Mutating a minibinder against an antibiotic biosynthesis monooxygenase

A methionine, oily and flexible, sits on a helix at the binding site of the target, an antibiotic biosynthesis monooxygenase from Planosporangium mesophilum. Around it, helices and strands present a mix of hydrophobic, polar and charged side chains.

The target sequence is: MTGVTTPTGRDHDLLTIIAALRAKPGKEQQLRQAAEAVVEPTRHEEGCIAYHLHQAIDDPTVFYFYENWAGPEALDAHMKTPHFQNFVATANDLLAGPIDIQRLRRIT

The starting binder, 78 residues long, is: QVNLPSANFKNLEDAFKEIRKELEKLLKEVKEGKADKKQAQIDLQIINFYIQEFAEDPEKKEELMKLWKEVLEELKKQ

The two are predicted to dock like this:
Amino acid sequence: MTGVTTPTGRDHDLLTIIAALRAKPGKEQQLRQAAEAVVEPTRHEEGCIAYHLHQAIDDPTVFYFYENWAGPEALDAHMKTPHFQNFVATANDLLAGPIDIQRLRRIT
Amino acid sequence: QVNLPSANFKNLEDAFKEIRKELEKLLKEVKEGKADKKQAQIDLQIINFYIQEFAEDPEKKEELMKLWKEVLEELKKQ
């Protein structure tokens, strides 16, 4: 669901995830490359509505995934994919700390 | 390697028990020096996503996060 502003109205609310990643100093480009690599395979998952990688404008060590999922089952399936597992394994040595995960319900 | 049943988190009470059990198992393995550090760190990242399913049950979330952080701190000692 790229650019769509209106949900289709399903039994489950759209699940929005904001995942914040912080690179170790000097590992920003490697983290970016690993994070970029997970985007297209994730967008091909059945329950993935939106999946976008961002870098903070004022802090090059900080990245955000903005994600919309059809429901919690879709997110559970995502976490079992090889591309998610490979990303977590690669990022483990590049991250300054744990990934910060916010689960959101879209109001508008 | 984390061993959460992928098909069976049908309610939050069952999910809570399974996540706690997995974290306790992981903590024991780390304290005994039997865990692979890199795999344990990956498992913690995955478990962190599951813990966030408890956003509307802050007491259970806090309990799981406390145990999660305990595992993380034990891993840092290695």
């Amino acid at each position: 669901m790229t650019g769509v502003t209106t949900p289709t109205g399903r039994d489950h609310d759209l699940l929005t995830i904001i995942a914040a990643l912080r690179a170790k100093p000097g590992k920003e480009q490697q983290l970016r490359q690993a994070a970029e690599a997970v985007v297209e395979p994730t967008r091909h998952e059945e329950g993935c509505i939106a999946y976008h990688l961002h870098q903070a404008i004022d802090d090059p060590t900080v990245f955000y995934f903005y994600e919309n999922w059809a429901g919690p089952e879709a997110l559970d399936a995502h976490m079992k994919t090889p591309h998610f597992q490979n990303f977590v394994a690669t990022a483990n040595d590049l991250l300054a700390g744990p990934i910060d995960i916010q689960r959101l319900r879209r109001i508008t | 390697q984390v061993n959460l049943p992928s098909a069976n988190f049908k309610n939050l009470e069952d999910a809570f028990k399974e996540i706690r059990k997995e974290l306790e198992k992981l903590l024991k393995e780390v304290k005994e020096g039997k865990a692979d550090k890199k795999q344990a760190q990956i498992d913690l990242q995955i478990i962190n996503f599951y813990i966030q399913e408890f956003a509307e049950d802050p007491e259970k979330k806090e309990e799981l996060m406390k145990l999660w952080k305990e595992v993380l701190e034990e891993l840092k000692k290695q």

Every structure and outcome here is predicted by a model, and none is measured.

That methionine is target M79, and binder F49 and Y50 initially rest against it. They belong to the binder's second helix, which supplies most of the starting interface. All mutations are in the binder, and each trial is compared with the parent, meaning the best design so far.

1. Binder K38, on the second helix, forms a salt bridge with target D93. Is the predicted effect of K38R on affinity positive, negative, or null? Positive, and the mutation is carried forward. R38 gives up the salt bridge, hydrogen-bonds to target N86 and lies against A89. Elsewhere, binder I46 meets target M79, binder F49 reaches target L75, and the backbone of binder A7 bonds to target D76. Arginine's longer reach and broad hydrogen-bonding tip may let the whole helix settle more snugly.

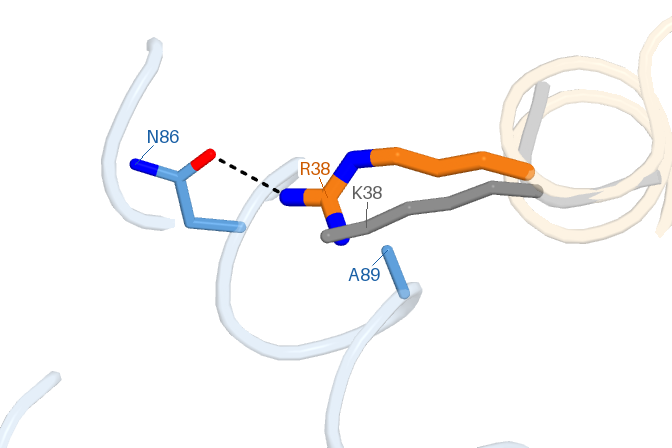
K38R is shown with target N86 and A89 in blue, the old side chain in gray and the new one in orange, with the old binder laid onto the new pose. Each close-up shows one of several predicted models, with close polar atoms joined by dashes; the text follows the consensus of the predictions, so the two can differ.

2. Binder loop residue P5 touches target D76, and R38 engages target N86 and A89. Binder N48 bonds to the backbone of target I99, while F49 nestles among target L75, M79, F84 and I101. Does P5H/R38L/N48R/F49M give better predicted affinity than the parent has? No, far poorer. H5 and L38 only graze the target, R48 trades the backbone bond for contact with target P98, and M49 misses target L75 and M79. Lost hydrogen bonds and a lost aromatic ring are plausible causes, but no single mutation can be blamed.

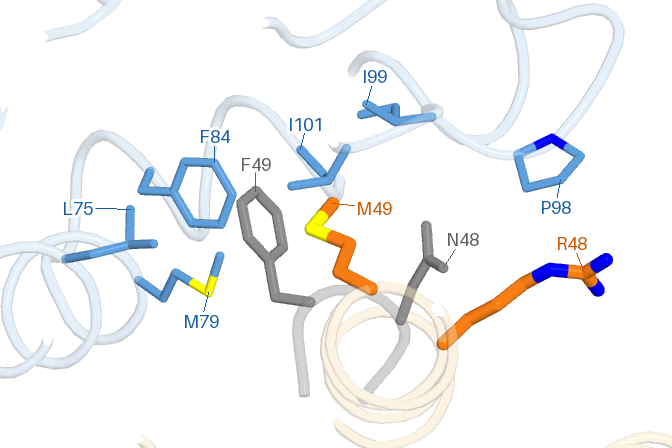
F49M and N48R are shown with target L75, M79, F84, P98, I99 and I101.

3. Binder Q41, on the second helix, rests against target N92. How does Q41E affect recognition of the target? Predicted recognition suffers. E41 still touches N92, but it places a negative charge near target D93. That repulsion probably outweighs a new hydrogen bond from binder Q45 to target N92 and new packing of binder M65 against target P98.

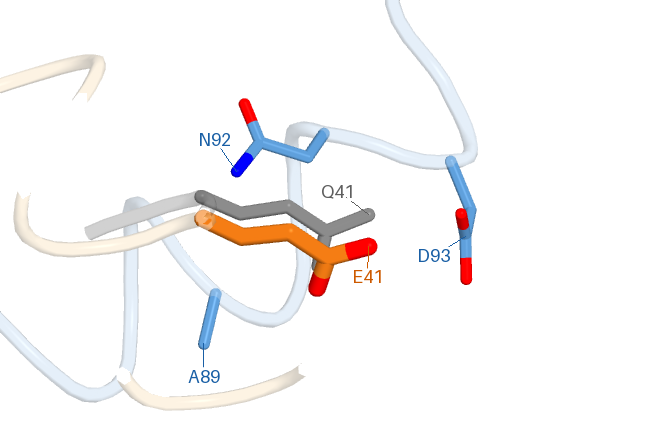
Q41E is shown with target A89, N92 and D93.

4. Binder Q1, at the tip of the opening loop, just brushes target Q85. Does Q1M undermine the parent's predicted binding? No, it keeps pace, and the parent stays unchanged. M1 finds no lasting contact, and a salt bridge between binder E53 and target R103 disappears. Neither the chain's tip nor that bridge seems to contribute much.

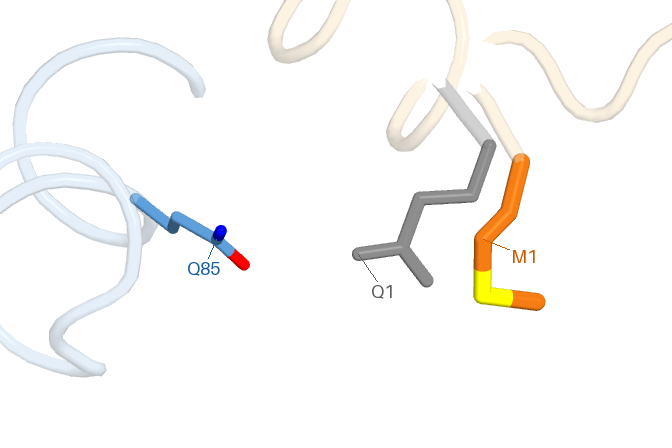
Q1M is shown with target Q85.

5. Along the second helix, Q41 touches target N92 and I42 touches target Q85 and A89. Binder Q52 meets target I101 and bonds through its backbone to target R103, which also pairs with binder E53. Does Q41E/I42L/Q52M/E53D favour or disfavour predicted binding? It strongly disfavours it. The binder cannot be placed reliably, so there are no new contacts to interpret. Q41E is harmful alone and probably contributes, while the share of the others is unknown.

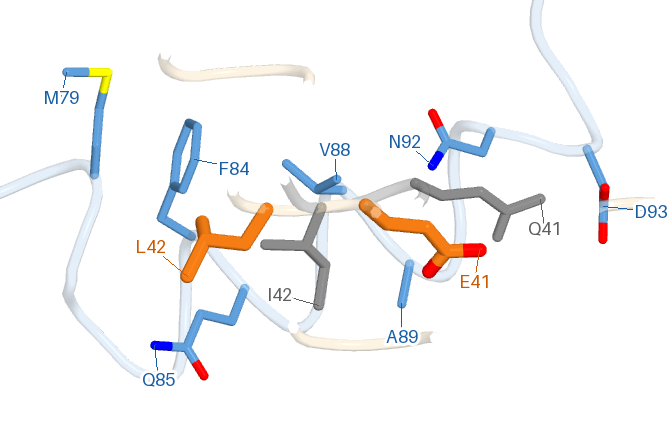
I42L and Q41E are shown with target residues including Q85, V88, A89, N92 and D93.

6. Binder E53, late in the second helix, makes a salt bridge with target R103. Is the expected effect of E53W on affinity positive, negative, or null? Negative. W53 spreads over target L15, P72, L75 and R103, and its backbone bonds to R103. However, binder R38 leaves target N86 for D93 and the A89 backbone, binder I42 loses target Q85, and binder I46 loses target M79. The bulky ring may win its local contacts by disturbing the fit of the remaining helix.

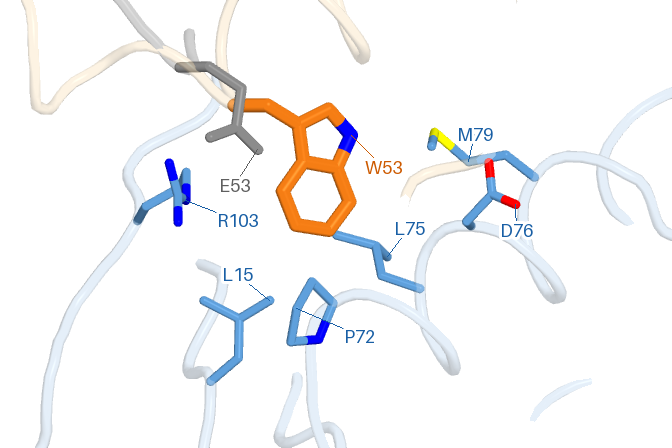
E53W is shown with target L15, P72, L75, D76, M79 and R103.

7. Binder loop residue A7 touches target E73 and bonds through its backbone to target D76. Binder Q45 lies on target V88, and binder I46 and Y50 lie on target M79. Does A7W/Q45H/I46Y/Y50L improve on the parent's computed affinity? No, it is poorer. W7 reaches target L15 and P72, H45 meets target F84, V88 and I99, and Y46 bonds to target D76 while touching M79 and K80. Meanwhile L50 loses steady contact, binder F49 exchanges target F84 for R103, and binder Q52 leaves target I101. The added rings may displace more useful packing, though their effects cannot be separated.

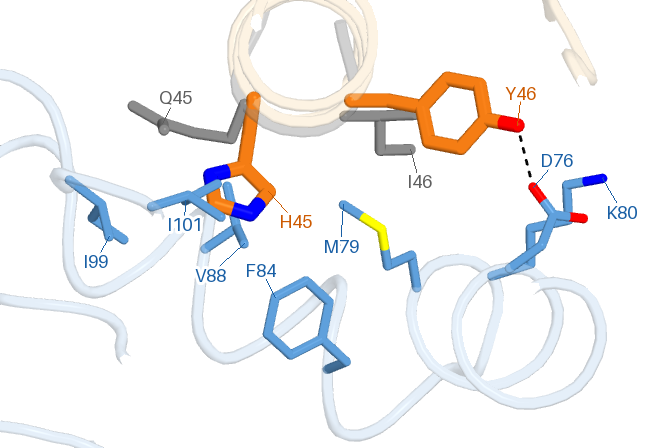
Q45H and I46Y are shown with target residues including D76, M79, F84, V88 and I99.

8. Binder N48, midway along the second helix, hydrogen-bonds to the backbone of target I99. What does N48S do to recognition? Modelled recognition suffers greatly. S48 has no stable partner, and binder F49 slips off target L75, although binder Q45 gains contact with target I99. Serine can form hydrogen bonds, but it is probably too short to span the gap that asparagine bridges.

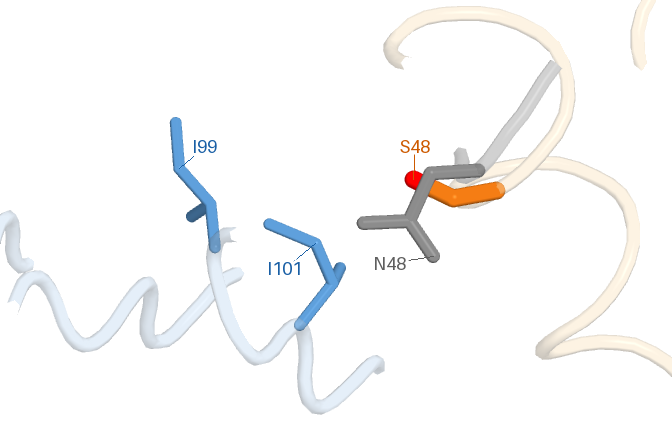
N48S is shown with target I99 and I101.

9. Binder Q41 lies against target N92. Does Q41I undermine what the parent is predicted to do well? No, it builds on it by a large margin, and the new parent carries K38R/Q41I. I41 touches the same target residue, so the contacts alone do not explain the gain. A compact hydrophobic side chain may be cheaper to bury here than a flexible polar one, which also fits the poor result with glutamate.

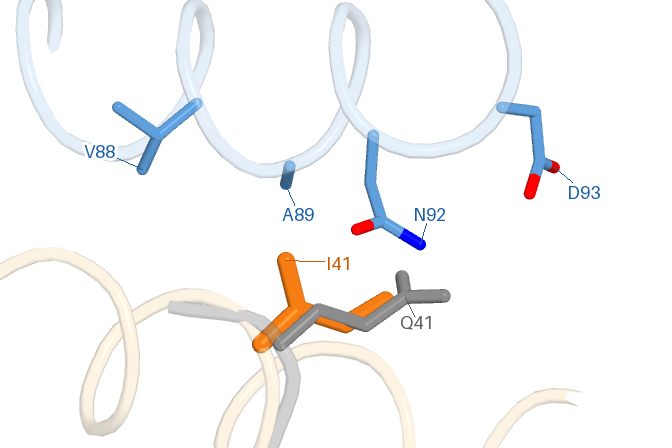
Q41I is shown with target V88, A89, N92 and D93.

10. Binder I42 fits against Q85, V88 and A89 on a target helix. Does I42T favour or disfavour binding? It is predicted to disfavour binding heavily. T42 keeps target V88 and A89 and bonds to N92, but the binder shifts. Binder R38 abandons target N86 and A89 for a salt bridge with D93, and binder A7 loses its bond to target D76. Threonine is branched like isoleucine but smaller and polar, suggesting that hydrophobic bulk here holds the helix in place.

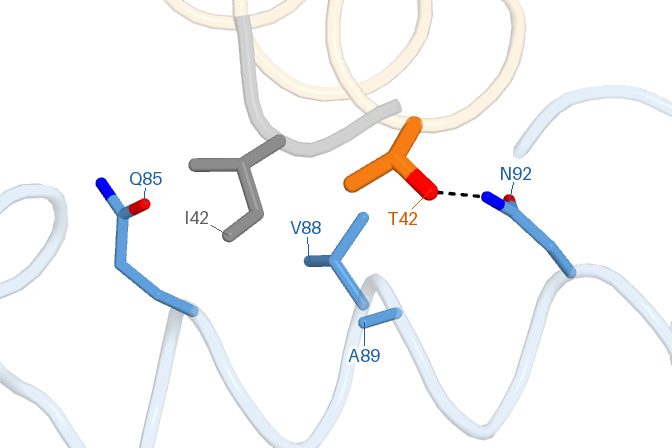
I42T is shown with target Q85, V88, A89 and N92.

11. Binder Q52 leans on I101 in a target strand. Is the modelled effect of Q52G on affinity positive, negative, or null? Essentially null, so the parent is retained. G52 only skims target I101 and R103, while binder M65, on the third helix, picks up target P98. Either the glutamine contributes little or the new contact makes up for its removal.

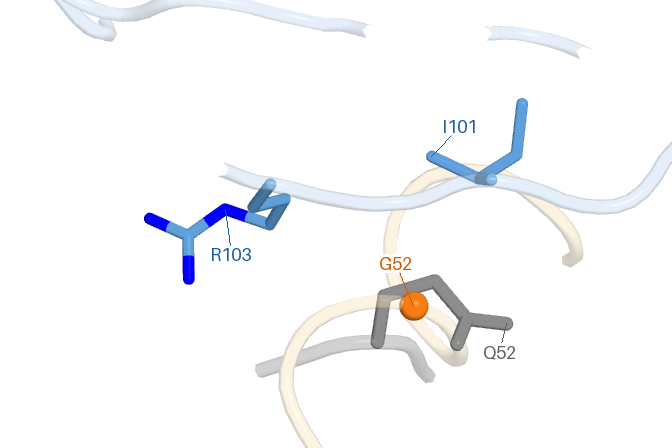
Q52G is shown with target I101 and R103.

12. Binder R38 engages target N86 and A89, N48 bonds to target I99, and Q52 touches target I101. Binder L72, on the third helix, grazes target N92. Does R38L/N48Q/Q52H/L72I give better predicted affinity than the parent has? No, much poorer. No dependable arrangement of the complex emerges. Replacing the hydrogen-bonding side chains at both 38 and 48 is a plausible cause, given their sensitivity in earlier trials, but this combination isolates neither.

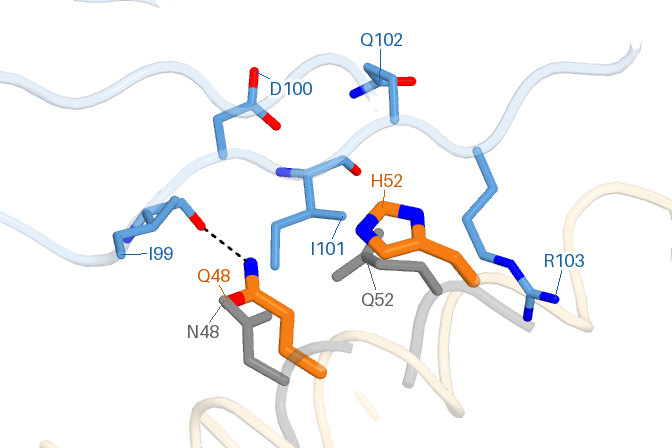
Q52H and N48Q are shown with target I99, D100, I101, Q102 and R103.

13. Binder Q45, in the middle of the second helix, sits against target V88. How does recognition respond to Q45I? Predicted recognition suffers. I45 still touches V88, and the contacts offer no clear explanation. A side chain that branches close to the backbone may fit awkwardly here, even opposite a hydrophobic partner.

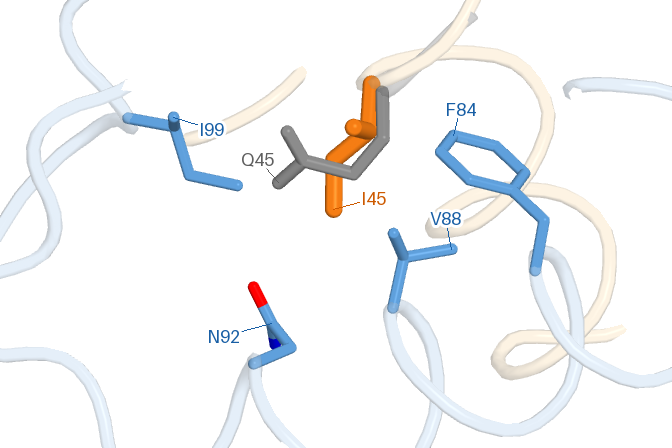
Q45I is shown with target F84, V88, N92 and I99.

14. Binder R38 and I42 together cover target Q85, N86, V88 and A89. Binder F49 contacts target L75, M79, F84 and I101, sharing the last with binder Q52. Does R38K/I42E/F49P/Q52K undermine the parent's expected binding? Yes, severely. The binder's position becomes uncertain, leaving only general chemistry as a guide. Proline removes the aromatic ring and tends to break helices, glutamate puts charge on a hydrophobic contact, and lysine at 38 reverses an earlier gain. Any of these could contribute.

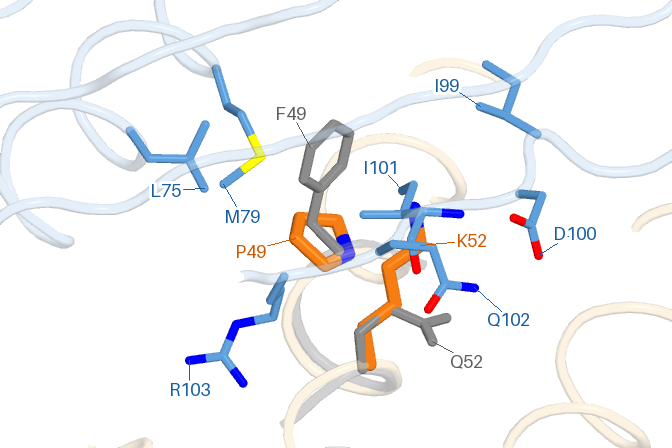
F49P and Q52K are shown with target residues including L75, M79, I101 and R103, with the variant laid onto the parent's pose.

15. Binder loop residue N8 has no regular partner, whereas I42 touches target Q85, V88 and A89. Binder I46 touches target M79, and F49 touches target L75, M79, F84 and I101. Does N8F/I42L/I46N/F49L favour or disfavour computed binding? It disfavours it sharply. The model finds no trustworthy placement for this variant. Reshaping the hydrophobic face while adding a polar asparagine probably spoils its fit, though the individual costs are unknown.

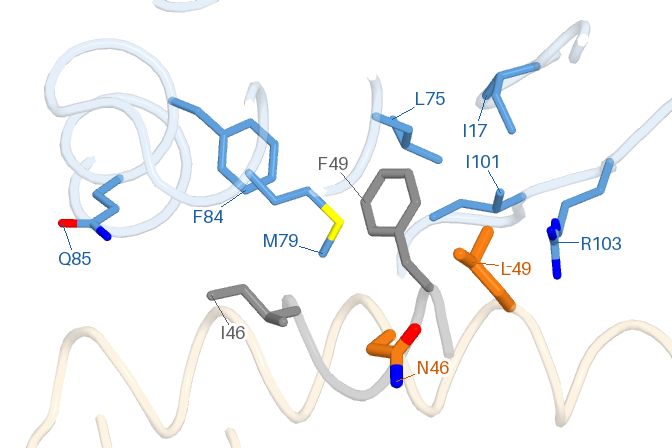
F49L and I46N are shown with target residues including L75, M79, F84 and I101.

16. Binder Q45 has target V88 as its packing partner. Is the predicted effect of Q45A on affinity positive, negative, or null? About null, and the parent keeps its glutamine. A45 still reaches V88, so the amide appears dispensable. Alanine and glutamine both suit helices and lack isoleucine's branch near the backbone, which supports the idea that shape matters more than hydrophobicity here.

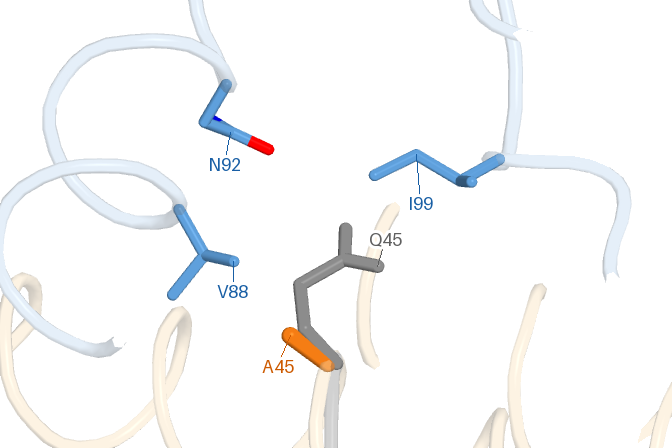
Q45A is shown with target V88, N92 and I99.

17. In the binder's opening loop, S6 brushes target D76 and the A7 backbone bonds to it. Binder I46 rests on target M79, and E53 now makes only slight contact with target R103. Does S6K/A7L/I46L/E53D give better expected affinity than the parent has? No, far poorer. K6 and L7 hold no steady contact. Yet L46 touches target M79 and F84, D53 forms a salt bridge with target R103, binder Q45 bonds to target N92, and binder M65 meets target P98. Releasing the loop may be costly, but the contacts do not readily explain so large a drop.

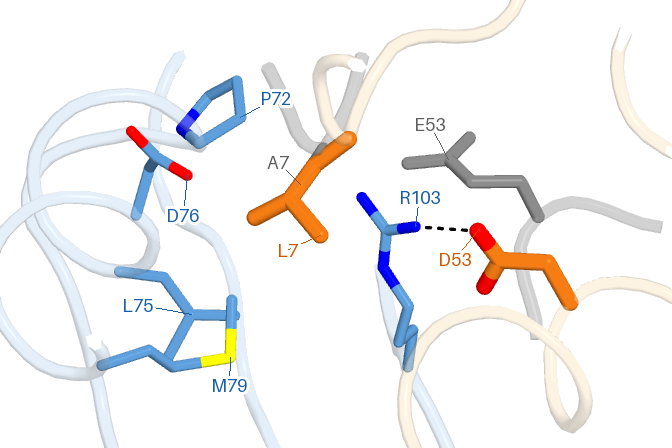
A7L and E53D are shown with target P72, L75, D76, M79 and R103.

18. Binder P5 in the loop and F54 on the second helix have no lasting target contacts, while Q52 touches target I101 and E53 skims target R103. What does P5N/Q52G/E53L/F54Y do to recognition? Predicted recognition improves, and all four mutations are kept. L53 settles against target I17 and L75. The others make only glancing contact: N5 with target D76 and K80, G52 with target I101, and Y54 with target P72 and R103. Binder M65 gains target P98, while binder A7 loses its bond to target D76 and binder F49 loses target L75. Leucine may suit this hydrophobic patch without tryptophan's bulk, but it is not tested alone, so the credit belongs to the combination.

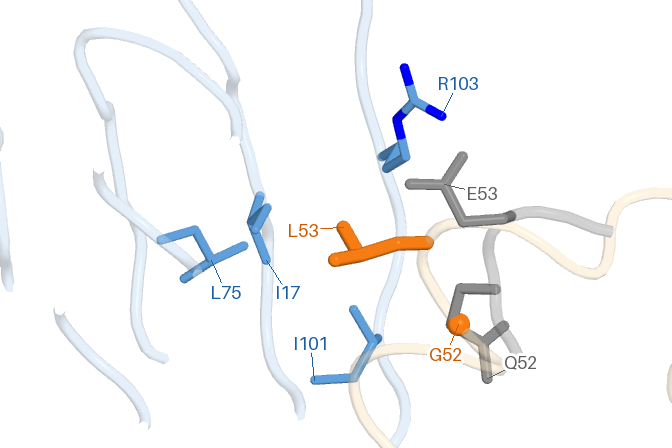
E53L and Q52G are shown with target I17, L75, I101 and R103.

The best design overall carries P5N/K38R/Q41I/Q52G/E53L/F54Y. It is predicted to bind far better than the starting binder, and its interface is modelled with confidence.

Its sequence is: QVNLNSANFKNLEDAFKEIRKELEKLLKEVKEGKADKRQAIIDLQIINFYIGLYAEDPEKKEELMKLWKEVLEELKKQ

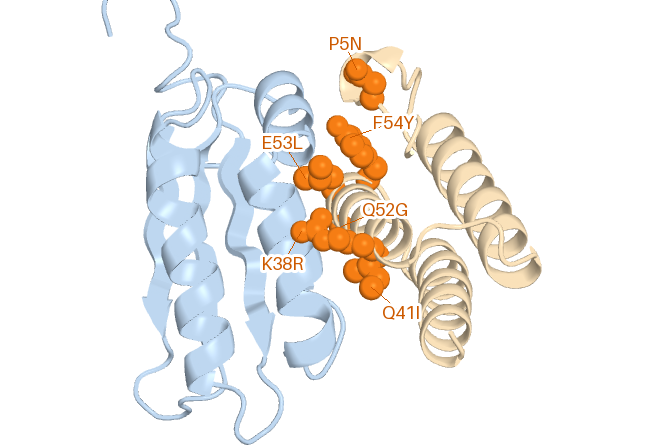
The whole final complex is shown with the target in pale blue, the binder in pale orange and the side chains that differ from the start as orange spheres.

What does this target want from a binder? The predictions favour a helix with a well-fitted hydrophobic face. Isoleucines at binder 41 and 42, covering target Q85, V88, A89 and N92, have direct support from single mutations. Binder I46, F49 and Y50 gather around target M79, with F49 also reaching target F84 and I101, and binder L53 covers target I17 and L75. Support for those four comes from contacts and combined mutations. At the edges, binder M65 and W68 meet target P98, and binder S6 and Y50 bond to target D76.

The predictions also favour two polar anchors: arginine at binder 38 for target N86, and asparagine at binder 48 for the backbone of target I99. Binder 45 tolerates alanine, and 52 tolerates glycine. They argue against negative charge at 41, a small polar residue at 42, isoleucine at 45, a shortened side chain at 48 and tryptophan at 53. Added contacts appear to be a poor trade when they unsettle the rest of the helix.